# Substitutions in a minibinder against a UbiC transcription regulator-associated domain

The target is a UbiC transcription regulator-associated domain-containing protein from Paraburkholderia.

Target sequence: MLCVRKTIWMDDAPIMHDTTYLSPDIGNEVVDEFGERFVVDALVRHSIHVTKTHLVIDAAPASAEVEEIFGIPNGYPMLRRLYRMVTSDPGITVYGVLQAPFDRLACTVDFP

Starting binder sequence: MKEYEMKFLYKGKEYVFVVDVEQEDDITTFTITLEYNGKVLKEMELEVKNTKDNPALIFAAIKAAILELLAQVFGYRTDSERES

Co-folded model of the target and the binder:
């Protein structure tokens, strides 16, 4: 089992951290792509079909690694997207955790 | 049918995220569309199982998806490590 960890940067600021677990049987070219882009984009670029996705959205305290990457206090609240994807390649499953500090985005919402 | 419109300023320009939420059985489907000047720049769809009716978690899911959509449209880079 391989683990790819990446920090995603936009405008020279870290916005997300993604930890992905995958079978080495998926191929080294695909594994390299997981380090360079969002997981779904990497799969599409290699013509690997996702047949089922299981998502859990929650909030959890940051780990020490994430605290250092984002420069945030101990236990800072993180928005997390836990994912497990079943692919078209037999027996190949991709799963992981995408997370971001909870307050990096502010928005206004209009209701009818 | 649209449920939410969210506005953001990015580098002096106003962008709109249109979020459609559909619920069918125990699956909630979010369709998030980034628009500028009436044109669709990019769209993303998420399917989330579990009918936990929690507005805070719904907005958390939308915020995370919006960050990803912004990164895909405007560009991003990564620093990565691999472990076996």
């Amino acid at each position: 089992m391989l683990c790819v960890r990446k920090t995603i940067w936009m405008d020279d600021a870290p916005i997300m951290h993604d930890t992905t677990y995958l079978s080495p049987d998926i191929g080294n070219e695909v594994v390299d792509e997981f380090g360079e882009r969002f997981v779904v984009d990497a799969l599409v670029r290699h013509s690997i079909h996702v047949t089922k996705t299981h998502l859990v959205i929650d909030a959890a305290p940051a780990s020490a690694e994430v605290e250092e990457i984002f420069g945030i206090p101990n236990g800072y609240p993180m928005l997390r997207r836990l994912y497990r994807m079943v692919t078209s390649d037999p027996g190949i499953t991709v799963y992981g955790v995408l997370q971001a500090p909870f307050d990096r985005l502010a928005c206004t919402v209009d209701f009818p | 049918m649209k449920e939410y419109e969210m506005k953001f300023l990015y580098k002096g320009k106003e962008y709109v995220f249109v979020v459609d939420v559909e619920q069918e059985d125990d699956i909630t489907t979010f369709t998030i569309t980034l628009e500028y000047n009436g044109k669709v720049l990019k769209e993303m769809e998420l399917e989330v199982k579990n009918t936990k009716d929690n507005p805070a978690l719904i907005f958390a899911a939308i915020k995370a998806a919006i960050l990803e959509l912004l990164a895909q449209v405007f560009g991003y880079r990564t620093d990565s490590e691999r472990e076996s």

All structures and binding outcomes described here were predicted by computation, and none was measured in an assay.

## p.Tyr10Leu

Binder Tyr10, on the first strand, lay against target Met10 and Asp11 and hydrogen-bonded to the aspartate. With leucine in its place, predicted affinity fell sharply, and no reliable binding pose emerged. Leucine has neither a ring nor a hydroxyl, and either loss may have mattered. The starting sequence remained the working design, the one on which further substitutions were made.

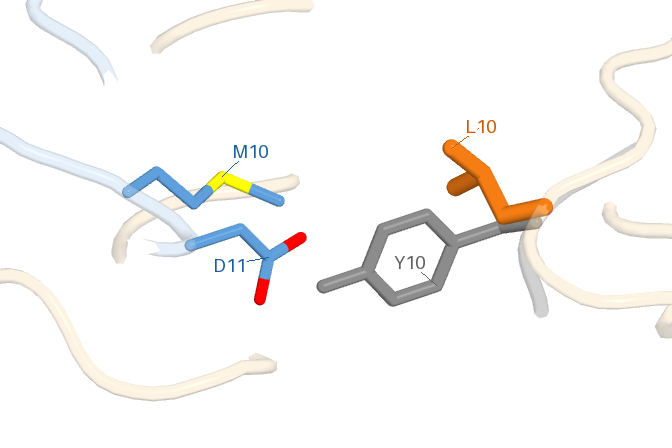
The p.Tyr10Leu substitution laid onto the earlier pose, with the old side chain gray, the new one orange and target Met10 and Asp11 blue. Only one of the repeated predictions is pictured each time, with dashes for its possible hydrogen bonds; the text counts only contacts that most of the models share.

## p.Tyr4Phe

On the same strand, binder Tyr4 rested on target Phe111. Replacing it with phenylalanine was computed to be strongly unfavorable and was not kept. The complex could not be modelled with confidence. Only a hydroxyl had been removed, and the original packing contact did not explain so large an effect.

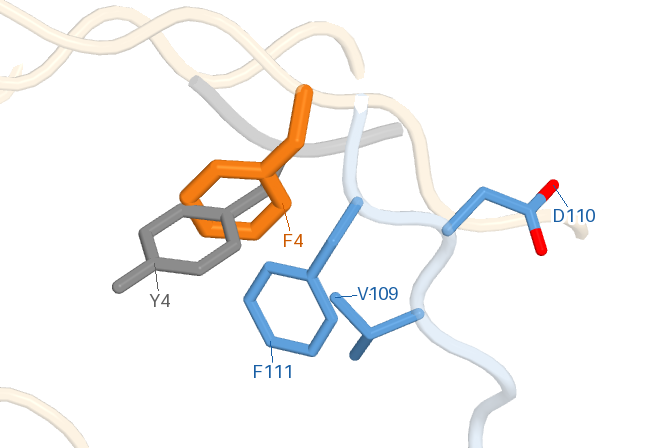
The p.Tyr4Phe substitution laid onto the earlier pose, beside target Val109, Asp110 and Phe111.

## p.Phe8Tyr/p.Glu83Ile

Binder Phe8 touched target Leu105 and Cys107. Glu83, on the binder's fifth strand, paired with the backbone of target Cys3 and formed a salt bridge with Arg5. Predicted affinity dropped steeply, and both substitutions were discarded. No dependable pose was found. A hydroxyl in nonpolar surroundings or the loss of the salt bridge could have been responsible.

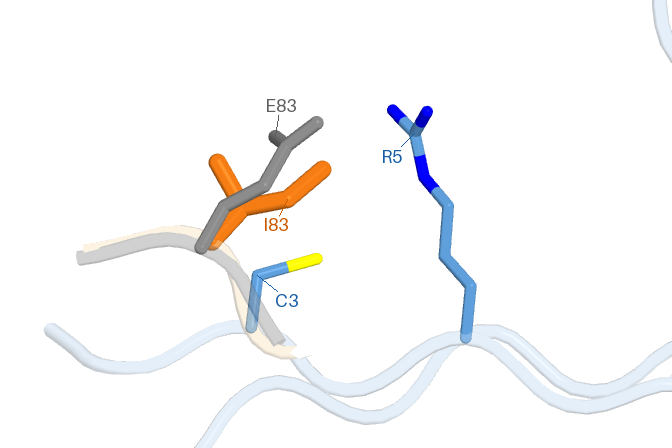
The p.Glu83Ile substitution with target Cys3 and Arg5.

## p.Val48Ile/p.Phe74Arg

Val48, on the binder's fourth strand, contacted target Ile57, while Phe74, on its helix, lay against target Met10. Predicted affinity was essentially unchanged, so the working design stood. Ile48 only grazed target Leu55 and Ile57. Arg74 kept the Met10 contact and formed a salt bridge with target Asp11, but binder Lys11 lost its own bridge to that residue. One ion pair seems simply to have replaced another.

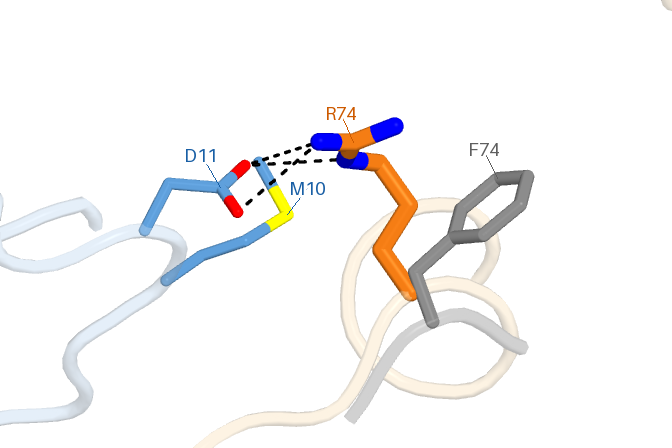
The p.Phe74Arg substitution with target Met10 and Asp11.

## p.Glu5Gln/p.Tyr10Trp

Binder Glu5 made a backbone hydrogen bond with target Asp110, and Tyr10 engaged target Met10 and Asp11. The pair was computed to be highly unfavorable and was dropped. Again the pose was uncertain. Glutamine can make the same backbone bond, so suspicion fell on tryptophan, which is bulkier than tyrosine and lacks its hydroxyl, although the two effects were not separated.

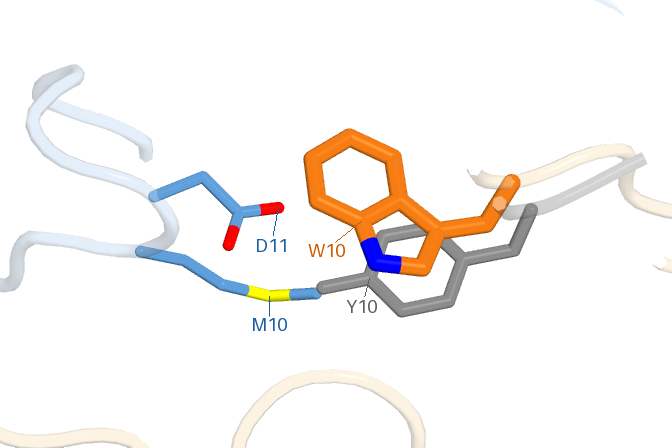
The p.Tyr10Trp substitution laid onto the earlier pose, beside target Met10 and Asp11.

## p.Phe8Val/p.Gln72Tyr

Binder Phe8 covered target Leu105 and Cys107, and Gln72, on the helix, leaned on target Phe38. Together the substitutions were computed to be about neutral, and neither was retained. Val8 touched only Cys107, whereas Tyr72 reached both Phe38 and Asp41 of the target. Binder Arg82 also gained contact with target Val4. Gains may have offset losses, but a ring at position 8 appeared dispensable.

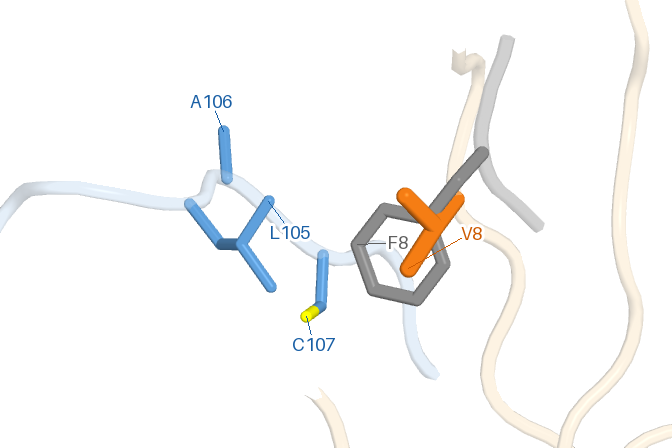
The p.Phe8Val substitution with target Leu105, Ala106 and Cys107.

## p.Tyr76Ile

Tyr76, in the loop after the binder's helix, nestled against target Ile8, Arg37 and Phe38 and hydrogen-bonded to the Phe38 backbone. With isoleucine there, predicted affinity fell a long way, and the tyrosine was kept. The variant had no trustworthy pose. A short, branched side chain probably could not reproduce the ring's packing or its polar contact.

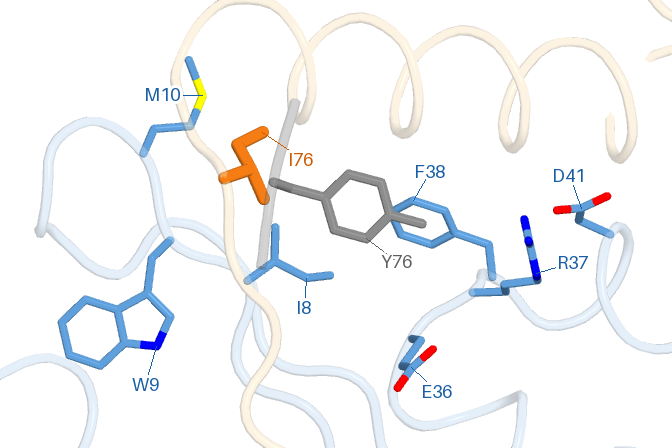
The p.Tyr76Ile substitution with target residues including Ile8, Arg37 and Phe38.

## p.Phe8Ile/p.Phe59Met

Binder Phe8 sat on target Leu105 and Cys107, while Phe59, on the helix, had no consistent contact with the target. Predicted affinity rose, and this became the working design. Ile8 touched Cys107, and Met59 still made no steady contact. Elsewhere, binder Lys49 formed a backbone hydrogen bond with target Leu55, and binder Val48 and Asn50 met target Val56, although binder Arg77 lost its salt bridge to target Asp12. The binder may have settled closer to the target's Leu55 strand, but neither substitution could be credited alone.

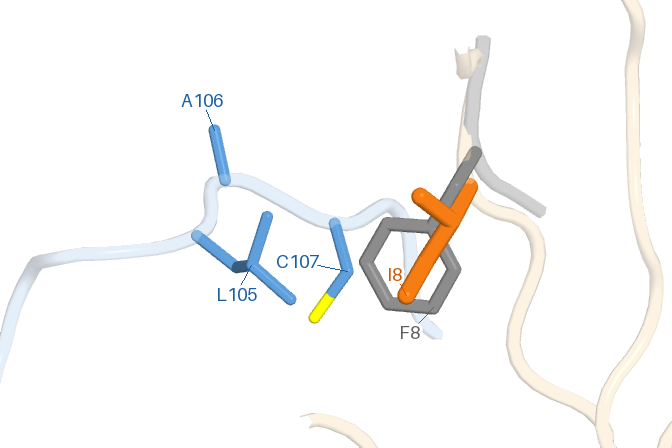
The p.Phe8Ile substitution with target Leu105, Ala106 and Cys107.

## p.Arg77Leu/p.Arg82Ala

Both arginines lay on the binder's fifth strand. Arg77 paired with the backbone of target Trp9 and packed against that residue, while Arg82 hydrogen-bonded to target Asn28, touched Val31 and formed a salt bridge with Asp32. Their joint replacement was computed to be very unfavorable and was abandoned. No convincing pose remained, perhaps because the strand had lost long, charged side chains that supported its backbone pairing.

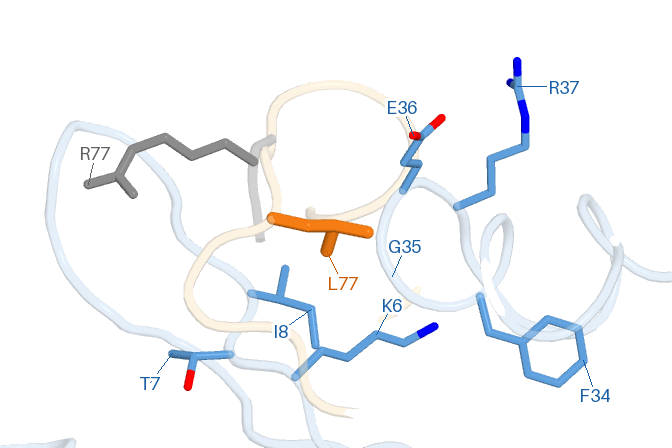
The p.Arg77Leu substitution with target Lys6 to Ile8 and Phe34 to Arg37.

## p.Gln72Met

Binder Gln72 rested on target Phe38. Methionine here lowered predicted affinity and was not carried forward. Met72 preserved the Phe38 contact, and binder Met59 now touched target Val109, so no lost contact explained the decline. With target Asp41 nearby, this site may prefer a side chain with a polar end.

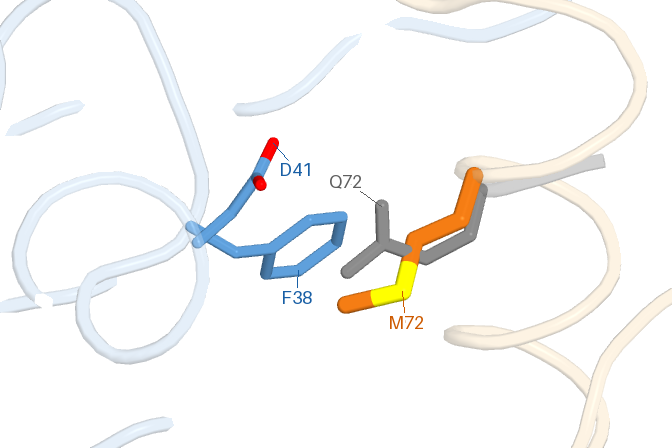
The p.Gln72Met substitution with target Phe38 and Asp41.

## p.Met6Leu/p.Glu83Thr

Met6, on the binder's first strand, touched target Cys107 and Val109. Glu83 by now held only its backbone bond to target Cys3. The combination was computed to be favorable and entered the working design. Leu6 had no lasting target contact, and Thr83 kept the backbone bond, so the contacts did not account for the gain. Threonine's preference for strands may have helped, as might better packing of leucine within the binder.

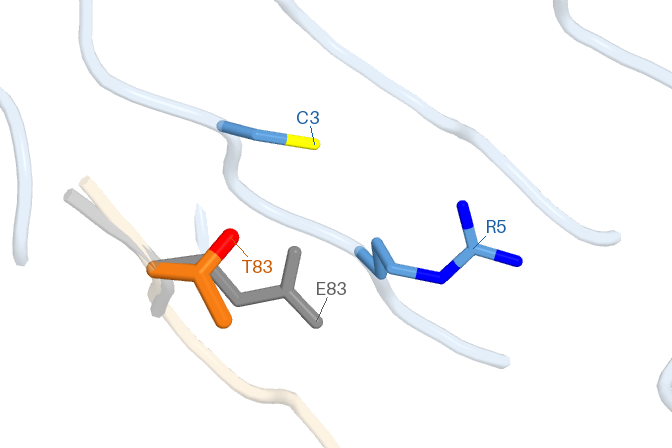
The p.Glu83Thr substitution with target Cys3 and Arg5.

## p.Arg82Val/p.Ser84Asn

Binder Arg82 lay on target Val31 and formed a salt bridge with Asp32, while the terminal Ser84 merely brushed target Met1 and Leu2. Predicted affinity fell markedly, leaving the working design as it was. Val82 packed against target Val4 and Val31 but could form no salt bridge, and Asn84 stayed peripheral. Binder residues 48 to 50 also lost contacts with target His54, Val56 and Ile57. Removal of the arginine was the likelier cause, though it was not tested alone.

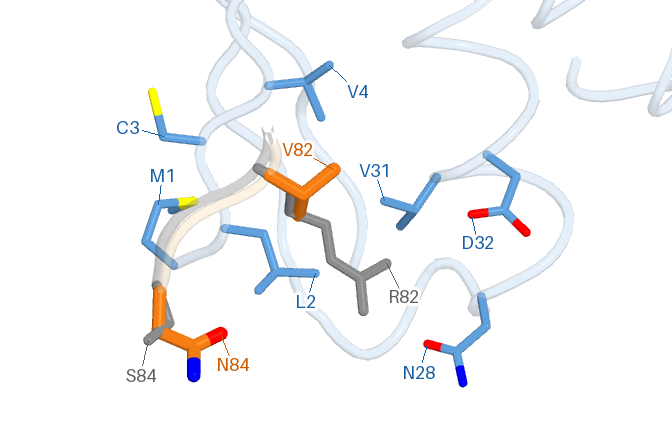
The p.Arg82Val/p.Ser84Asn substitutions with target Met1 to Val4, Asn28, Val31 and Asp32.

## p.Leu57Arg/p.Gln72Lys

On the binder's helix, Leu57 contacted target Ile57 and Gln72 contacted target Phe38. Predicted affinity rose with this pair, and both were adopted. Arg57 only skimmed Ile57, but Lys72 kept the Phe38 contact and added a salt bridge to target Asp41. Binder Arg82 also reached target Val4. Lysine plausibly suited its site by offering a hydrocarbon stem to the ring and a positive tip to the carboxylate, although its share of the gain was not isolated.

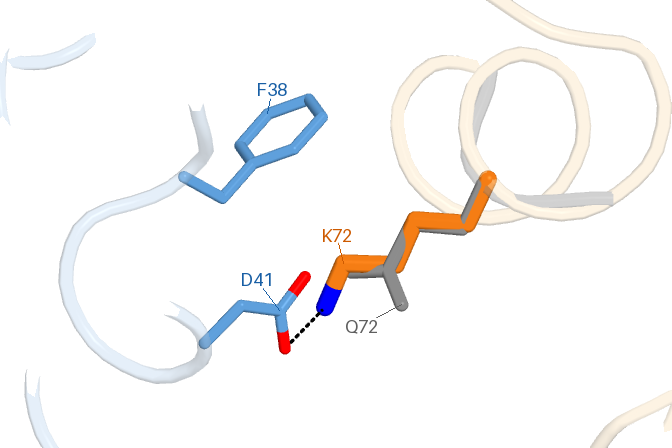
The p.Gln72Lys substitution with target Phe38 and Asp41.

## p.Ala64Leu

Ala64, midway along the binder's helix, scarcely reached target Met16. Leucine at this position was computed to be favorable and joined the working design. Leu64 packed against target Met16, Leu79, Arg80, Arg81 and Gln99. The larger nonpolar side chain apparently filled space that alanine had left open against the target's strands.

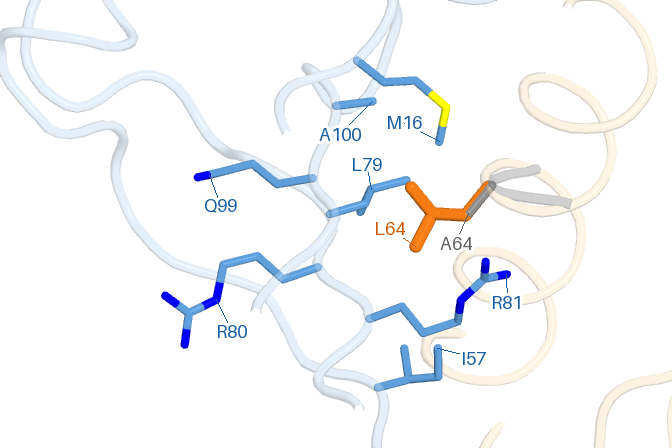
The p.Ala64Leu substitution with target residues including Met16, Leu79, Arg80, Arg81 and Gln99.

## p.Asp79His

Binder Asp79, on the fifth strand, paired with the backbone of target Thr7 and hydrogen-bonded to Trp9. Predicted affinity held roughly level with histidine, and the aspartate stayed. His79 kept the backbone pairing but lost the bond to Trp9, suggesting that the main chain mattered more here than the side chain.

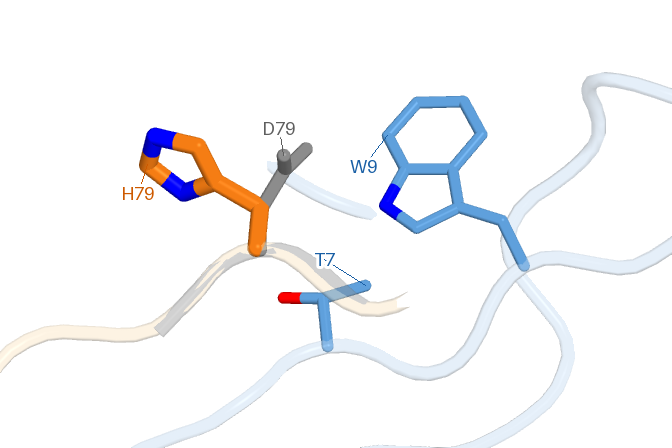
The p.Asp79His substitution with target Thr7 and Trp9.

## p.Tyr76Leu

Binder Tyr76 still packed on target Ile8, Arg37 and Phe38, with its hydrogen bond to the Phe38 backbone. Leucine caused a large fall in predicted affinity and was set aside. Leu76 turned toward target Ile8, Trp9 and Met10, giving up Arg37 and Phe38. Binder Tyr10, Leu64 and Arg77 also lost contacts, with target Asp11, Met16 and Asp12 respectively. As with isoleucine, hydrophobicity alone seemed insufficient, and the tyrosine may have helped position its neighbors.

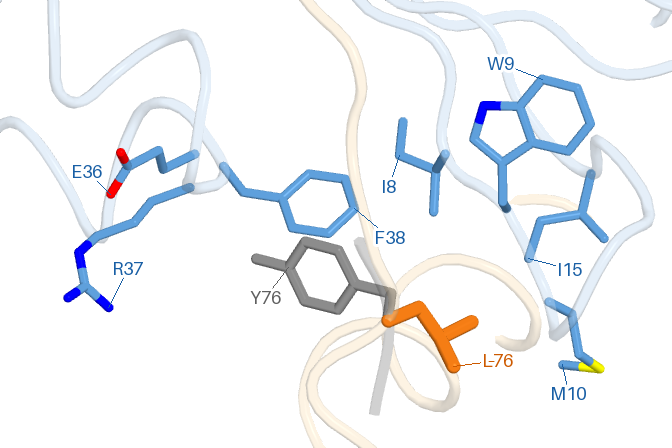
The p.Tyr76Leu substitution with target residues including Ile8, Trp9, Met10, Arg37 and Phe38.

## p.Leu70Tyr

Leu70, on the binder's helix, lay against target Met10. Tyrosine made little difference to predicted affinity and was not taken up. Tyr70 kept the Met10 contact, but binder Tyr10 lost its packing there and its hydrogen bond to target Asp11. Binder Leu6 replaced Ile8 against target Leu105. The ring appeared to redistribute contacts without adding to them.

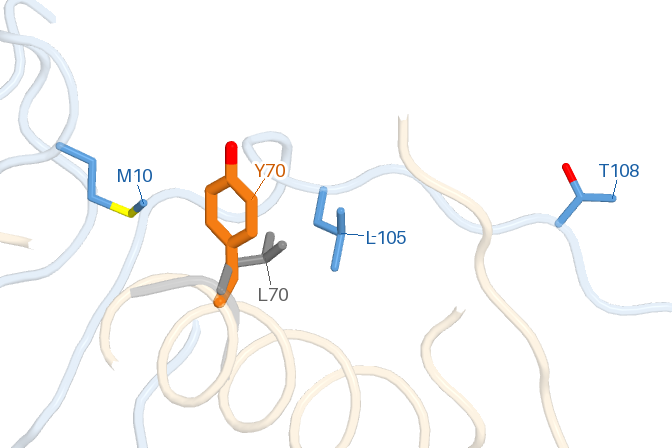
The p.Leu70Tyr substitution with target Met10, Leu105 and Thr108.

## p.Tyr76Phe/p.Ser80Arg

Binder Tyr76 held target Ile8, Arg37 and Phe38, and Ser80, on the fifth strand, touched target Lys6 and Gly35. This pair was computed to be unfavorable and was not kept. Phe76 retained Ile8 and Phe38 but lost Arg37 and the hydrogen bond. Arg80 touched target Val4 and Gly35 and formed a salt bridge with Asp32, while binder Arg82 left target Val31 and binder Leu64 left target Met16. The decline was milder than with isoleucine or leucine at 76, consistent with roles for both ring and hydroxyl, though Arg80 clouded the comparison.

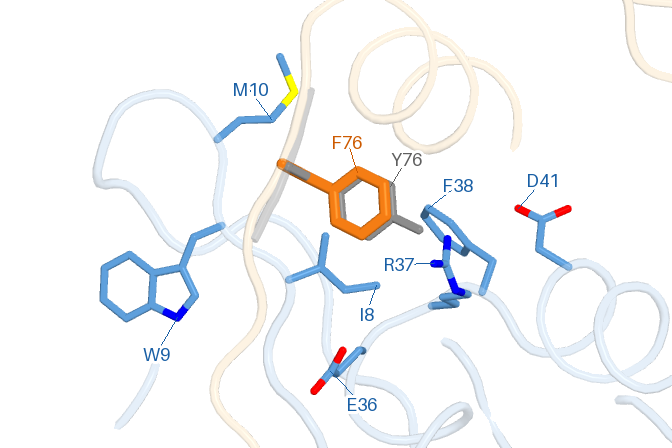
The p.Tyr76Phe substitution with target residues including Ile8, Arg37 and Phe38.

## The final design

The best design was the one completed by p.Ala64Leu, carrying p.Met6Leu/p.Phe8Ile/p.Leu57Arg/p.Phe59Met/p.Ala64Leu/p.Gln72Lys/p.Glu83Thr. Its predicted affinity was far above that of the starting binder, and its interface was modelled with confidence.

Final binder sequence: MKEYELKILYKGKEYVFVVDVEQEDDITTFTITLEYNGKVLKEMELEVKNTKDNPARIMAAIKLAILELLAKVFGYRTDSERTS

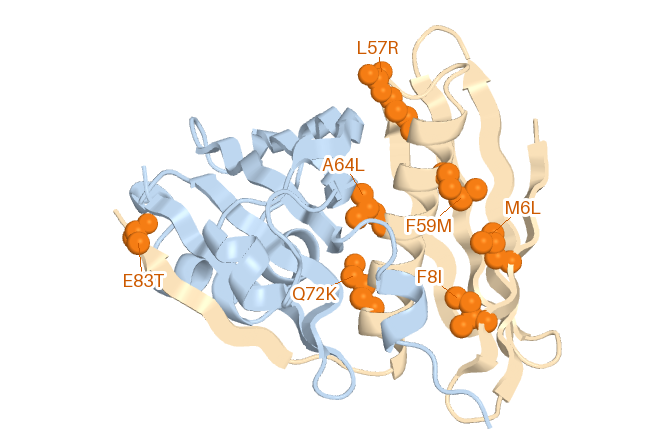
The final complex, with the target pale blue, the binder pale orange and the side chains that differ from the start shown as orange spheres.

## What the predictions favor

The predictions favored a binder whose residues 77 to 83 paired as a strand with target Cys3 to Trp9, with a further backbone bond from binder Lys49 to target Leu55. Between these, the helix presented nonpolar side chains, with Leu64, Leu67, Leu70 and Ala71 covering target Met10, Met16, Phe38, Leu79 and Leu105. Leucine in place of alanine at 64 was the one substitution computed to be favorable on its own, and aliphatic residues sufficed at binder positions 6 and 8.

Binder positions 76 and 10 were best served by tyrosine, which combined packing with hydrogen bonds to target Phe38 and Asp11 respectively. Charge complementarity was also favored, with binder Lys11, Glu68, Lys72 and Arg77 facing target Asp11, Arg81, Asp41 and Asp12, and binder Arg82 near target Asn28 and Asp32.

The changes to avoid, by these predictions, were aliphatic replacements for binder Tyr10 or Tyr76, methionine at 72 and probably small nonpolar residues at 82. Binder Tyr4 also resisted change early on, although it lay outside the final interface. New salt bridges brought no predicted gain when they came at the expense of existing contacts.